# Changing a minibinder against ribosomal protein uS7c

The target is small ribosomal subunit protein uS7c.

Target sequence: MSRRGTAKKKTAKYDPLCRSRLVNMLVNRMMKHGKKSLAYQIFYRAGIDIKQKTEKNPISVLRRAIIRVTPKVVVKTRRKKGKKGKTYKVPIEIKLPQGILLAIRWLLGASRKRSGTNMASQLSSELIDAASKKRGKAIRKKEETHRMAEASRTFAHFR

Starting binder sequence: SRKYTEDELTEVLSGGMIAALAAMQSGSDKEMDEAEKAIIEELMSDPGRADQLYEFLNAPDDDQ

In silico complex, binder last:
């Protein structure tokens, strides 16, 4: 079966990925050895699991998980020239697109590290925890990053 | 900048998640970096979309 499904009908109707040509091209490059199809199945099955567990719209859960994990500030380590390998931390404000990407990365990384039988179940559990008052691993990463950024401001201020 | 529908904003989020999942499955740090750069470039291409996406993410939900 071709990757377009039937020969004539469904591919003419719409691009299933937001009609964003760049995102679709990028996902297609990741399709080497069938990886796009597996990623799509993992995401879709996680949505079904979210619906079964919470009876909420999986897209609403995803939106809330992403915004709660999205950082506003991070730290970068800088090196001081001539200071014998000394470094210092600088708080850096994160623009929204980079913040959303970090949130996605942290949610997927946290999901992969959860105990569980498959990635779809692990992803659904992390998204549910991140969207609720529970503290999943991705939210802990965001909170730690914010604490480090606040500490770097306070330390620099006192110096 | 134009107004984006909720379906369009949902597809950007879903597509970003799927692309990042696919990159993670590849096991290649280079492919992951390239995927992330392309997603950021798409989001940054229209500042109005980024603002609308932020408002969409923060919108109150009847179930929340």
């Amino acid at each position: 079966m071709s990757r377009r499904g039937t020969a004539k009908k469904k591919t003419a109707k719409y691009d299933p990925l937001c009609r964003s040509r760049l995102v679709n091209m990028l996902v297609n490059r990741m399709m080497k050895h069938g990886k796009k199809s597996l990623a799509y199945q993992i995401f879709y099955r996680a949505g079904i699991d979210i619906k079964q567990k919470t009876e909420k719209n999986p897209i609403s859960v995803l939106r809330r998980a992403i915004i709660r994990v999205t950082p506003k500030v991070v730290v970068k380590t800088r090196r001081k020239k001539g200071k014998k390998g000394k470094t210092y931390k600088v708080p850096i404000e994160i623009k929204l697109p980079q913040g959303i990407l970090l949130a996605i990365r942290w949610l997927l990384g946290a999901s992969r590290k959860r105990s569980g039988t498959n990635m779809a179940s692990q992803l659904s559990s992390e998204l549910i925890d991140a969207a609720s008052k529970k503290r999943g691993k991705a939210i802990r990463k965001k909170e730690e990053t914010h604490r480090m950024a606040e500490a770097s401001r306070t330390f620099a201020h006192f110096r | 900048s134009r107004k984006y529908t909720e379906d369009e904003l949902t597809e950007v989020l879903s597509g970003g998640m799927i692309a990042a999942l696919a990159a993670m499955q590849s096991g290649s740090d280079k492919e992951m970096d390239e995927a992330e750069k392309a997603i950021i470039e798409e989001l940054m291409s229209d500042p109005g979309r980024a603002d609308q996406l932020y408002e969409f993410l923060n919108a109150p939900d009847d179930d929340q």

All structures and shifts in binding described here are computed predictions, and none has been checked by measurement.

## Leu13His

Under the Leu13His variant, interaction with the target is predicted to be strongly disfavoured. In the starting design, Leu13 on the binder's first helix rests against target Ile66. With histidine there, the binder has no reliable placement, probably because a polar ring suits this greasy spot poorly. The starting design remains the running best.

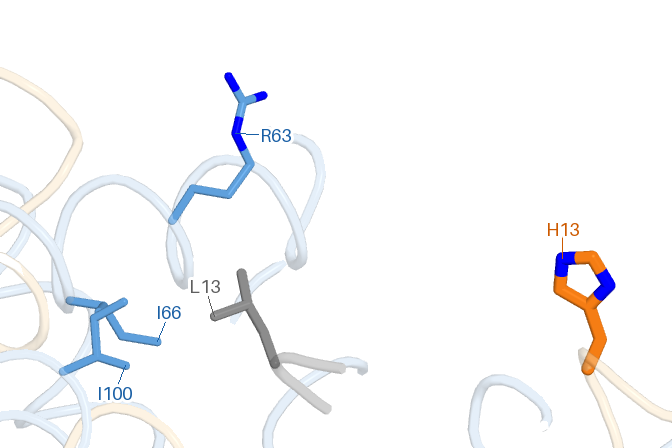
Leu13His laid onto the earlier pose near target Arg63, Ile66 and Ile100, with the old side chain gray, the new one orange and target residues blue. These views use one predicted model apiece and draw its polar contacts as dashes; the text follows the consensus of the predictions, so the two can differ.

## Phe56Trp

For Phe56Trp, predicted binding to the target is higher. Phe56, on the binder's third helix, lies against target Arg63 and makes a backbone hydrogen bond to it. Tryptophan keeps both interactions and also reaches target Ile59, so its larger ring plausibly buries more nonpolar surface. Binder Leu13 also picks up target Leu62 and Arg63, and binder Leu21 meets target Phe43. This becomes the running best.

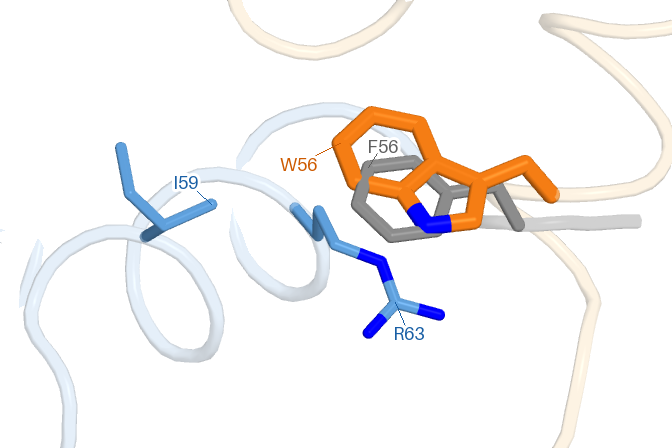
Phe56Trp beside target Ile59 and Arg63.

## Gln25Trp/Glu42Val/Trp56Glu/Asp63Thr

The bottom line on Gln25Trp/Glu42Val/Trp56Glu/Asp63Thr is much poorer predicted binding. In the running best, binder Gln25 touches target Leu38, binder Glu42 touches target Leu22 and Leu26, and binder Asp63 touches target Asn57. The variant yields no trustworthy complex. Losing the binder's Trp56 ring is a likely contributor, though the four changes cannot be separated.

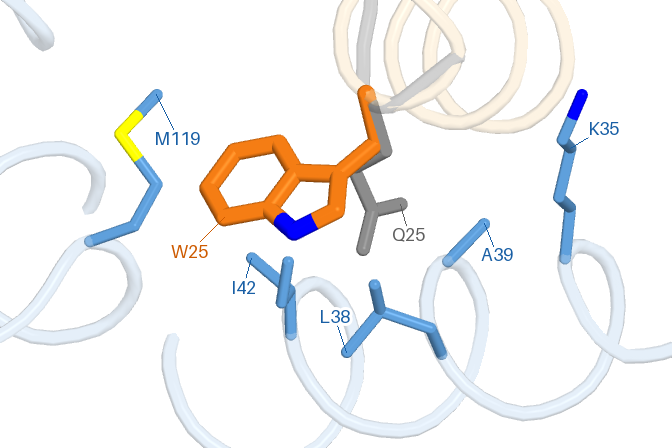
Gln25Trp with target Lys35, Leu38, Ala39, Ile42 and Met119.

## Glu11Phe/Ala23Met/Glu36Ser/Leu43Ile

Swapping in Glu11Phe/Ala23Met/Glu36Ser/Leu43Ile is expected to leave a far weaker binder, with no dependable pose. Binder Glu36, on the second helix, had lain against target Leu101 and formed a salt bridge with target Arg105, which a short, neutral serine cannot reproduce. That may be the cost, but the other changes could matter too: binder Glu11 had touched target Ser20, while binder Ala23 and Leu43 grazed target Met31 and Pro97, respectively.

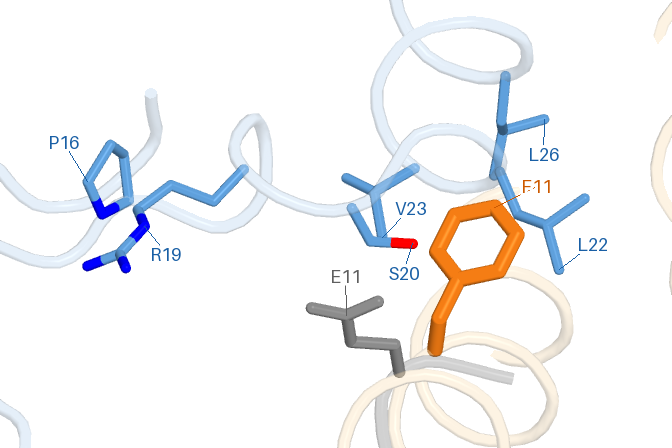
Glu11Phe among target residues including Ser20, Leu22 and Val23.

## Ala50Lys

Here Ala50Lys is examined, and predicted binding is greatly diminished. Ala50, on the binder's third helix, sits at the edge of target Leu96 and Pro97, whereas lysine brushes only Leu96. Binder Tyr54 also loses target Ile67, although binder Ser26 gains target Lys35. A long, charged side chain may sit badly beside this nonpolar patch, but such modest shifts do not fully explain so large a drop.

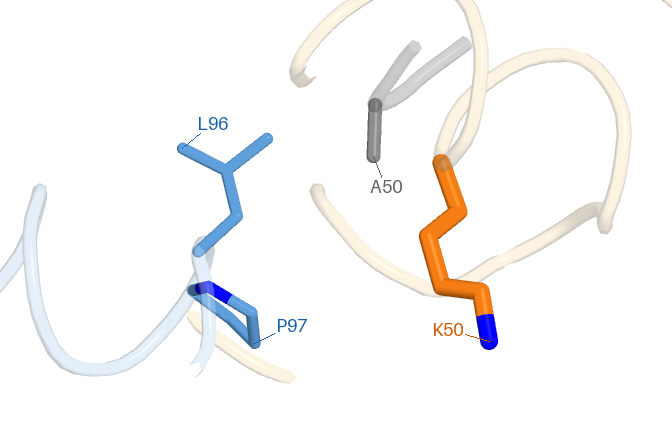
Ala50Lys next to target Leu96 and Pro97.

## Met24Ser/Gln25Ser

Under Met24Ser/Gln25Ser, the modelled interaction is disfavoured. On the binder's first helix, Met24 had reached target Leu108, Arg112 and Met119, and its neighbour Gln25 had reached target Leu38. Neither serine holds a lasting contact, which suggests they are too short to span the gap.

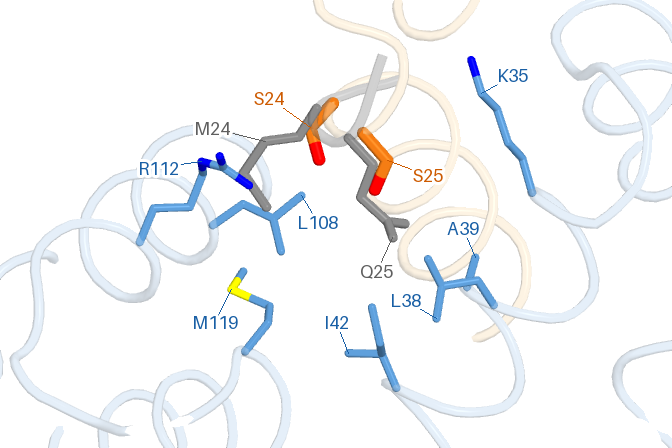
Met24Ser/Gln25Ser with target residues including Leu38, Leu108, Arg112 and Met119.

## Trp56Tyr

For Trp56Tyr, computed binding is lower. Tyrosine retains the packing and backbone hydrogen bond with target Arg63 but lets go of target Ile59. The contacts that binder Leu13 and Leu21 gained with tryptophan also vanish. New ones, from binder Leu21 to target Met119 and binder Ser26 to target Lys35, apparently do not compensate. Like phenylalanine, tyrosine seems to lack the breadth of tryptophan's double ring.

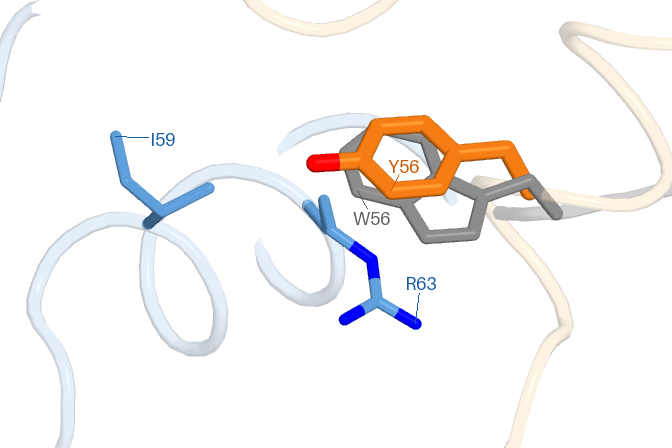
Trp56Tyr beside target Ile59 and Arg63.

## Val12Ile/Asp51Glu

The bottom line on Val12Ile/Asp51Glu is improved predicted binding. Each change adds one carbon without altering the side chain's character. On the binder's first helix, Ile12 skims target Ser20 and Leu22, where valine had no stable contact. On its third, Glu51 settles against target Leu96, which aspartate only grazed.

Extra reach at either site could explain the gain, even as binder Leu13 loses target Arg63 and binder Gln25 loses target Leu38. Both changes join the running best.

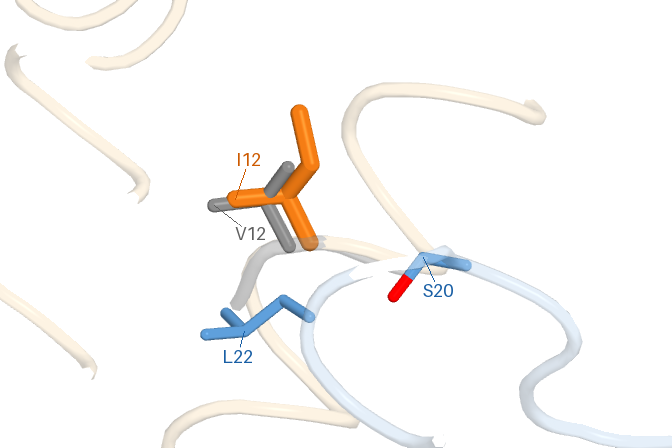
Val12Ile near target Ser20 and Leu22.

## Ala35Trp/Asp63Met

Swapping in Ala35Trp/Asp63Met is predicted to make a much weaker binder. Ala35, on the binder's second helix, had lightly touched target Met30, and Asp63 in its tail had brushed target Asn57 and Ser60. The variant cannot be placed with confidence. Tryptophan may be too bulky for alanine's space, but these faint contacts leave the cause open.

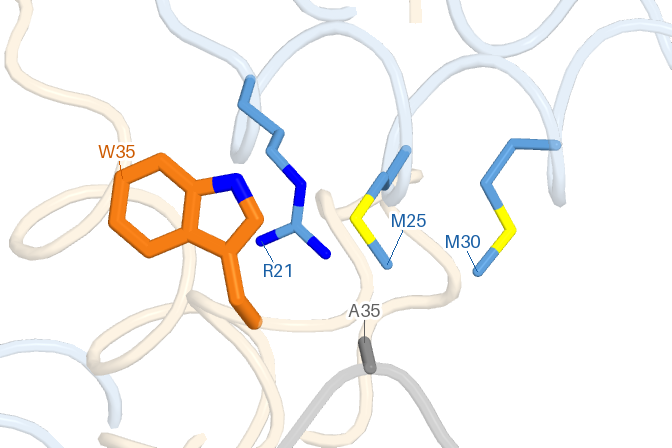
Ala35Trp laid onto the earlier pose, with target Arg21, Met25 and Met30.

## Ser26Asn/Trp56Tyr

Next comes Ser26Asn/Trp56Tyr, which diminishes predicted binding. Binder Asn26 grazes target Lys35, as serine did, and adds only a faint touch on target Met30. Binder Tyr56 again holds target Arg63 without reaching Ile59. Since tyrosine was also unfavourable alone, it is the likelier cause.

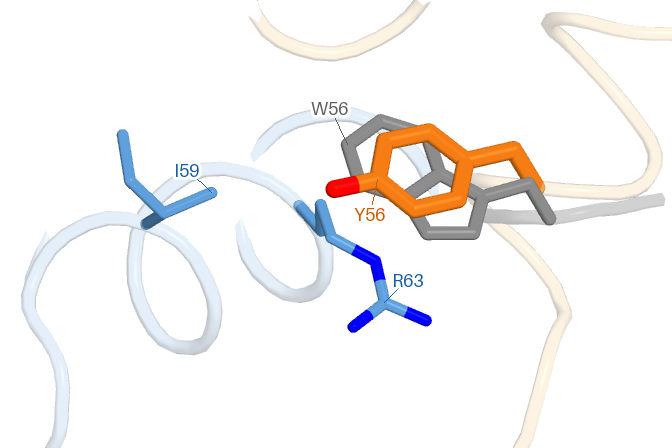
Trp56Tyr in this paired variant, with target Ile59 and Arg63.

## Met24Arg

Under Met24Arg, interaction with the target is expected to be heavily disfavoured. Binder Met24 had nestled against target Leu108, Arg112 and Met119, with a backbone hydrogen bond to Arg112. The new arginine brings its positive charge close to that same target arginine, and the binder shifts position. Charge repulsion and lost nonpolar packing probably both contribute.

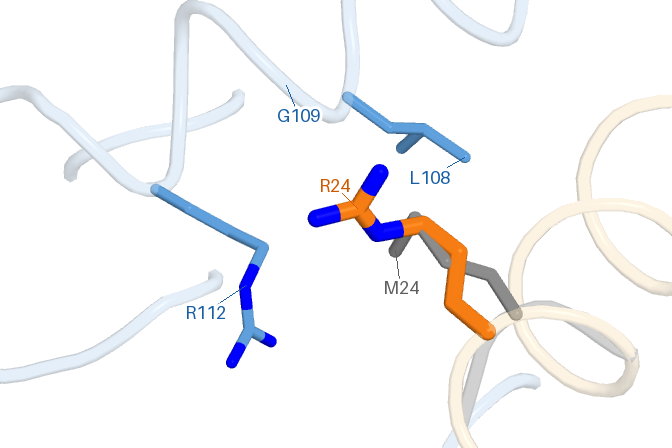
Met24Arg, with the old binder laid onto the new pose, near target Leu108, Gly109 and Arg112.

## Ile18Asn/Leu43Tyr

The bottom line on Ile18Asn/Leu43Tyr is far poorer computed binding, with no convincing bound arrangement. Ile18, in the binder's first helix, had fitted against target Ala39, Tyr40 and Phe43, while binder Leu43 rested on target Pro97. Burying asparagine's polar amide in such a hydrophobic patch is usually costly, although the larger tyrosine could also be responsible.

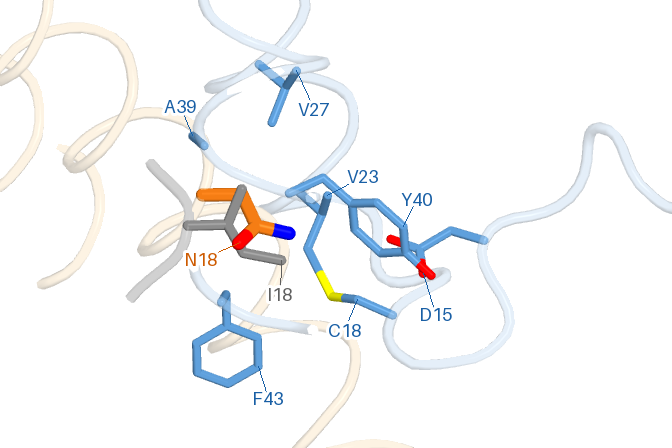
Ile18Asn laid onto the earlier pose, among target residues including Val27, Ala39, Tyr40 and Phe43.

## Met24Gln/Trp56Glu

Swapping in Met24Gln/Trp56Glu leaves a binder predicted to be much weaker, and its position on the target becomes uncertain. Glutamine puts a polar group where methionine met target Leu108 and Met119, and glutamate removes the ring that covered target Ile59 and Arg63. An acid might look like a good partner for that arginine, but any attraction seems insufficient to offset the combined loss of packing.

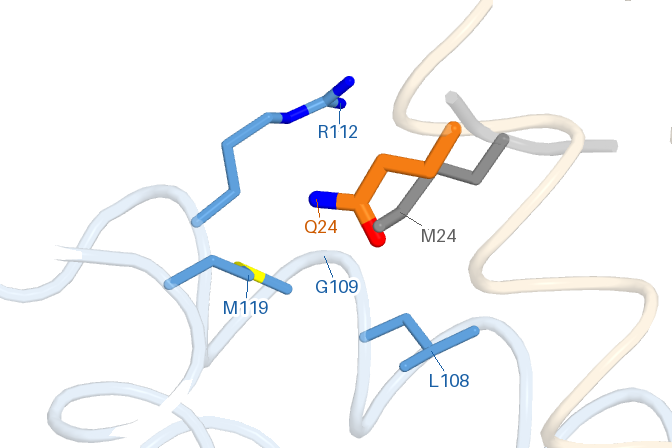
Met24Gln with target Leu108, Gly109, Arg112 and Met119.

## Thr10Asn/Leu13Arg

Here the variant is Thr10Asn/Leu13Arg, and modelled binding is sharply diminished. Binder Thr10 had leaned on target Ile59, and binder Leu13 on target Leu62 and Ile66. No credible pose remains. The result echoes Leu13His and suggests that this position needs a nonpolar side chain, though Thr10Asn may share the blame.

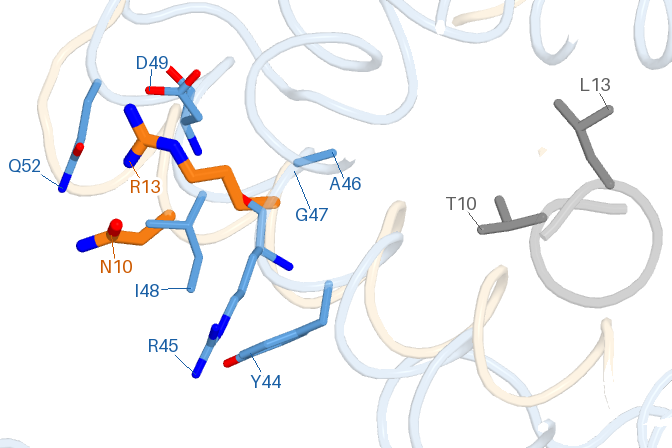
Thr10Asn/Leu13Arg laid onto the earlier pose, with target residues including Tyr44, Arg45, Ile48 and Gln52.

## Glu31Pro/Ala59Val

Turning to Glu31Pro/Ala59Val, predicted binding is greatly diminished. Binder Glu31 had touched target Met30, whereas proline makes no persistent contact. In the binder's tail, Val59 just skims target Arg63, as alanine did. Binder Leu13 regains target Arg63, but binder Glu36 and Ile40 lose target Leu101 and Gln98, respectively. Those losses lie on the same helix as the proline, hinting that its rigid backbone alters how the helix sits.

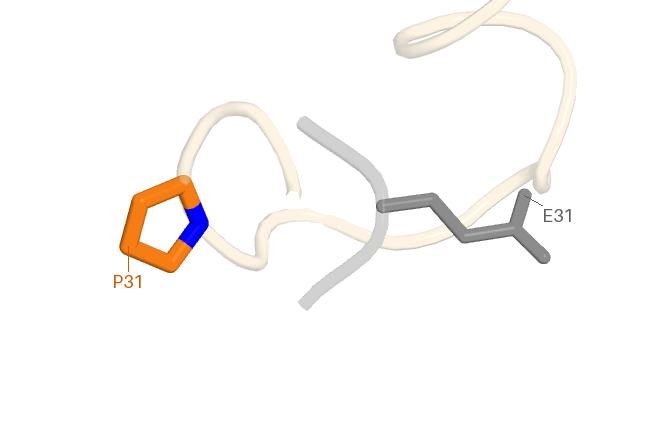
Glu31Pro, with the old binder laid onto the new pose and no target residue close enough to draw.

## Glu34Tyr/Glu42Phe

Under Glu34Tyr/Glu42Phe, interaction with the target is predicted to be favoured. Both sites lie on the binder's second helix. Glu34 had no regular partner, but tyrosine lies along target Met30, Met31 and Lys32 and hydrogen bonds to the backbone of target Arg29. Binder Phe42 trades glutamate's contact with target Leu22 for Leu26, Arg29 and Met30, and binder Ala38 also meets target Met30.

Aromatic rings seem to cover this methionine-rich surface better than acids do, though neither change is tested alone. The pair is carried into the running best.

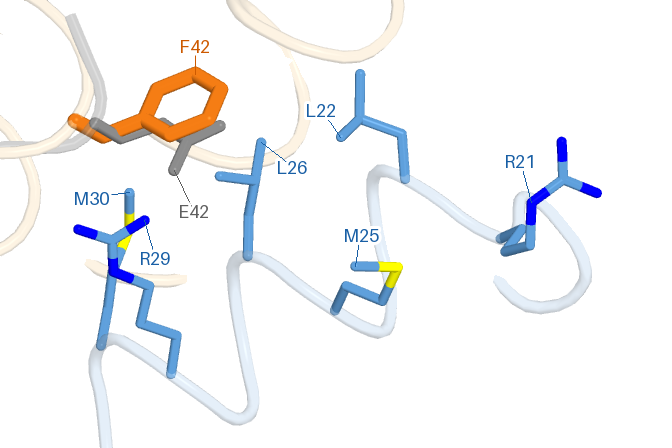
Glu42Phe with target residues including Leu22, Leu26, Arg29 and Met30.

## Glu6Gln/Glu11Gln/Leu13Val/Gly16Met

For Glu6Gln/Glu11Gln/Leu13Val/Gly16Met, computed binding is higher. All four sit on the binder's first helix. Gln6 gives up a faint touch on target Arg63, while binder Gln11 preserves glutamate's hydrogen bond to target Ser20 and its packing against Ser20, Leu22 and Val23. Binder Val13 stays nonpolar but loses target Arg63 and only grazes Leu62 and Ile66.

Binder Met16 reaches target Met30 and Ile104, where glycine scarcely met Ile104. Filling that space is a plausible source of the gain, but no variant isolates it. All four changes enter the running best.

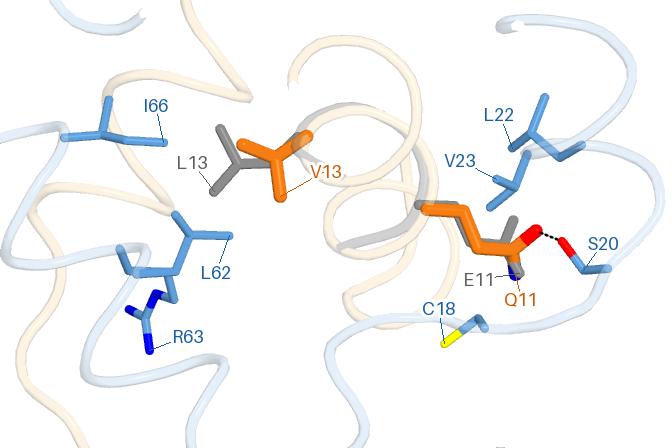
Glu11Gln/Leu13Val with target residues including Ser20, Leu22, Val23, Leu62 and Ile66.

## Ala59Gln

The bottom line on Ala59Gln is that predicted binding is essentially unaffected. In the running best, this residue of the binder's tail makes a backbone hydrogen bond to target Arg63. Glutamine keeps it, and its longer side chain appears to add nothing, so alanine stays.

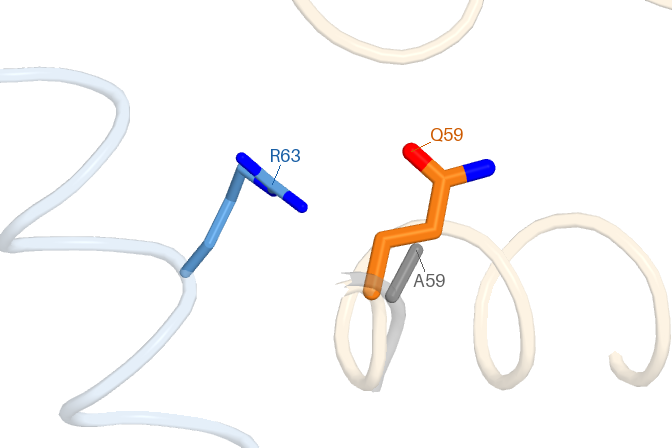
Ala59Gln beside target Arg63.

## Asp7Asn/Pro60Gln

Swapping in Asp7Asn/Pro60Gln is expected to leave the binder about equally good. Binder position 7 has no firm target contact with either side chain, and Gln60 in the tail loses only proline's glancing touch on target Arg63. Binder Val13 sits more snugly against target Leu62, without evident benefit. The running best is unchanged.

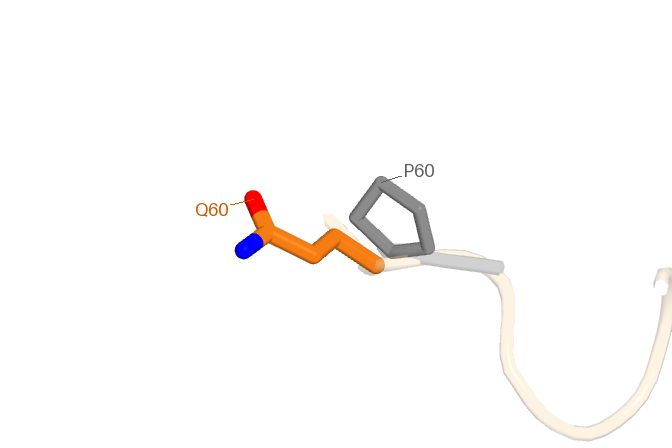
Pro60Gln, with no target residue near enough to be drawn.

## The resulting design

The best design overall carries Glu6Gln/Glu11Gln/Val12Ile/Leu13Val/Gly16Met/Glu34Tyr/Glu42Phe/Asp51Glu/Phe56Trp. Its predicted binding is far better than that of the start, and its interface is modelled with confidence.

Final sequence: SRKYTQDELTQIVSGMMIAALAAMQSGSDKEMDYAEKAIIEFLMSDPGRAEQLYEWLNAPDDDQ

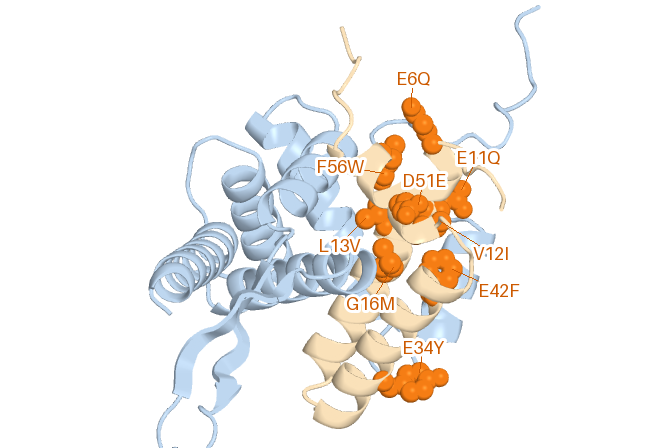
The whole final complex, with the target pale blue, the binder pale orange and side chains that differ from the start as orange spheres.

## What this target wants from a binder

The predictions favour broad nonpolar coverage. On the binder's first helix, Met17, Ile18 and Leu21 cover the surface around target Ala39, Phe43, Ile104 and Leu108. Binder position 24 suits a long, nonpolar methionine against target Leu108, Arg112 and Met119, and binder position 13 accepts leucine or valine. On the third helix, Trp56 has the clearest individual support, spanning target Ile59 and Arg63 where smaller rings fall short.

The surface around target Met30 appears to welcome methionine at binder position 16 and aromatics at 34 and 42. Slightly longer side chains at binder positions 12 and 51 are also favoured, though all of this evidence comes from grouped changes. Polar contacts complete the modelled interface: binder Glu36 and Asp61 form salt bridges with target Arg105 and Arg63, respectively, and binder Gln11 hydrogen bonds to target Ser20.

In the binder, the predictions argue directly against histidine at 13, arginine at 24, lysine at 50 and tyrosine in place of Trp56. With less certainty, they also discourage arginine at 13, polar side chains at 18 or 24, proline at 31, bulk at 35, glutamate at 56 and removal of the acid at 36.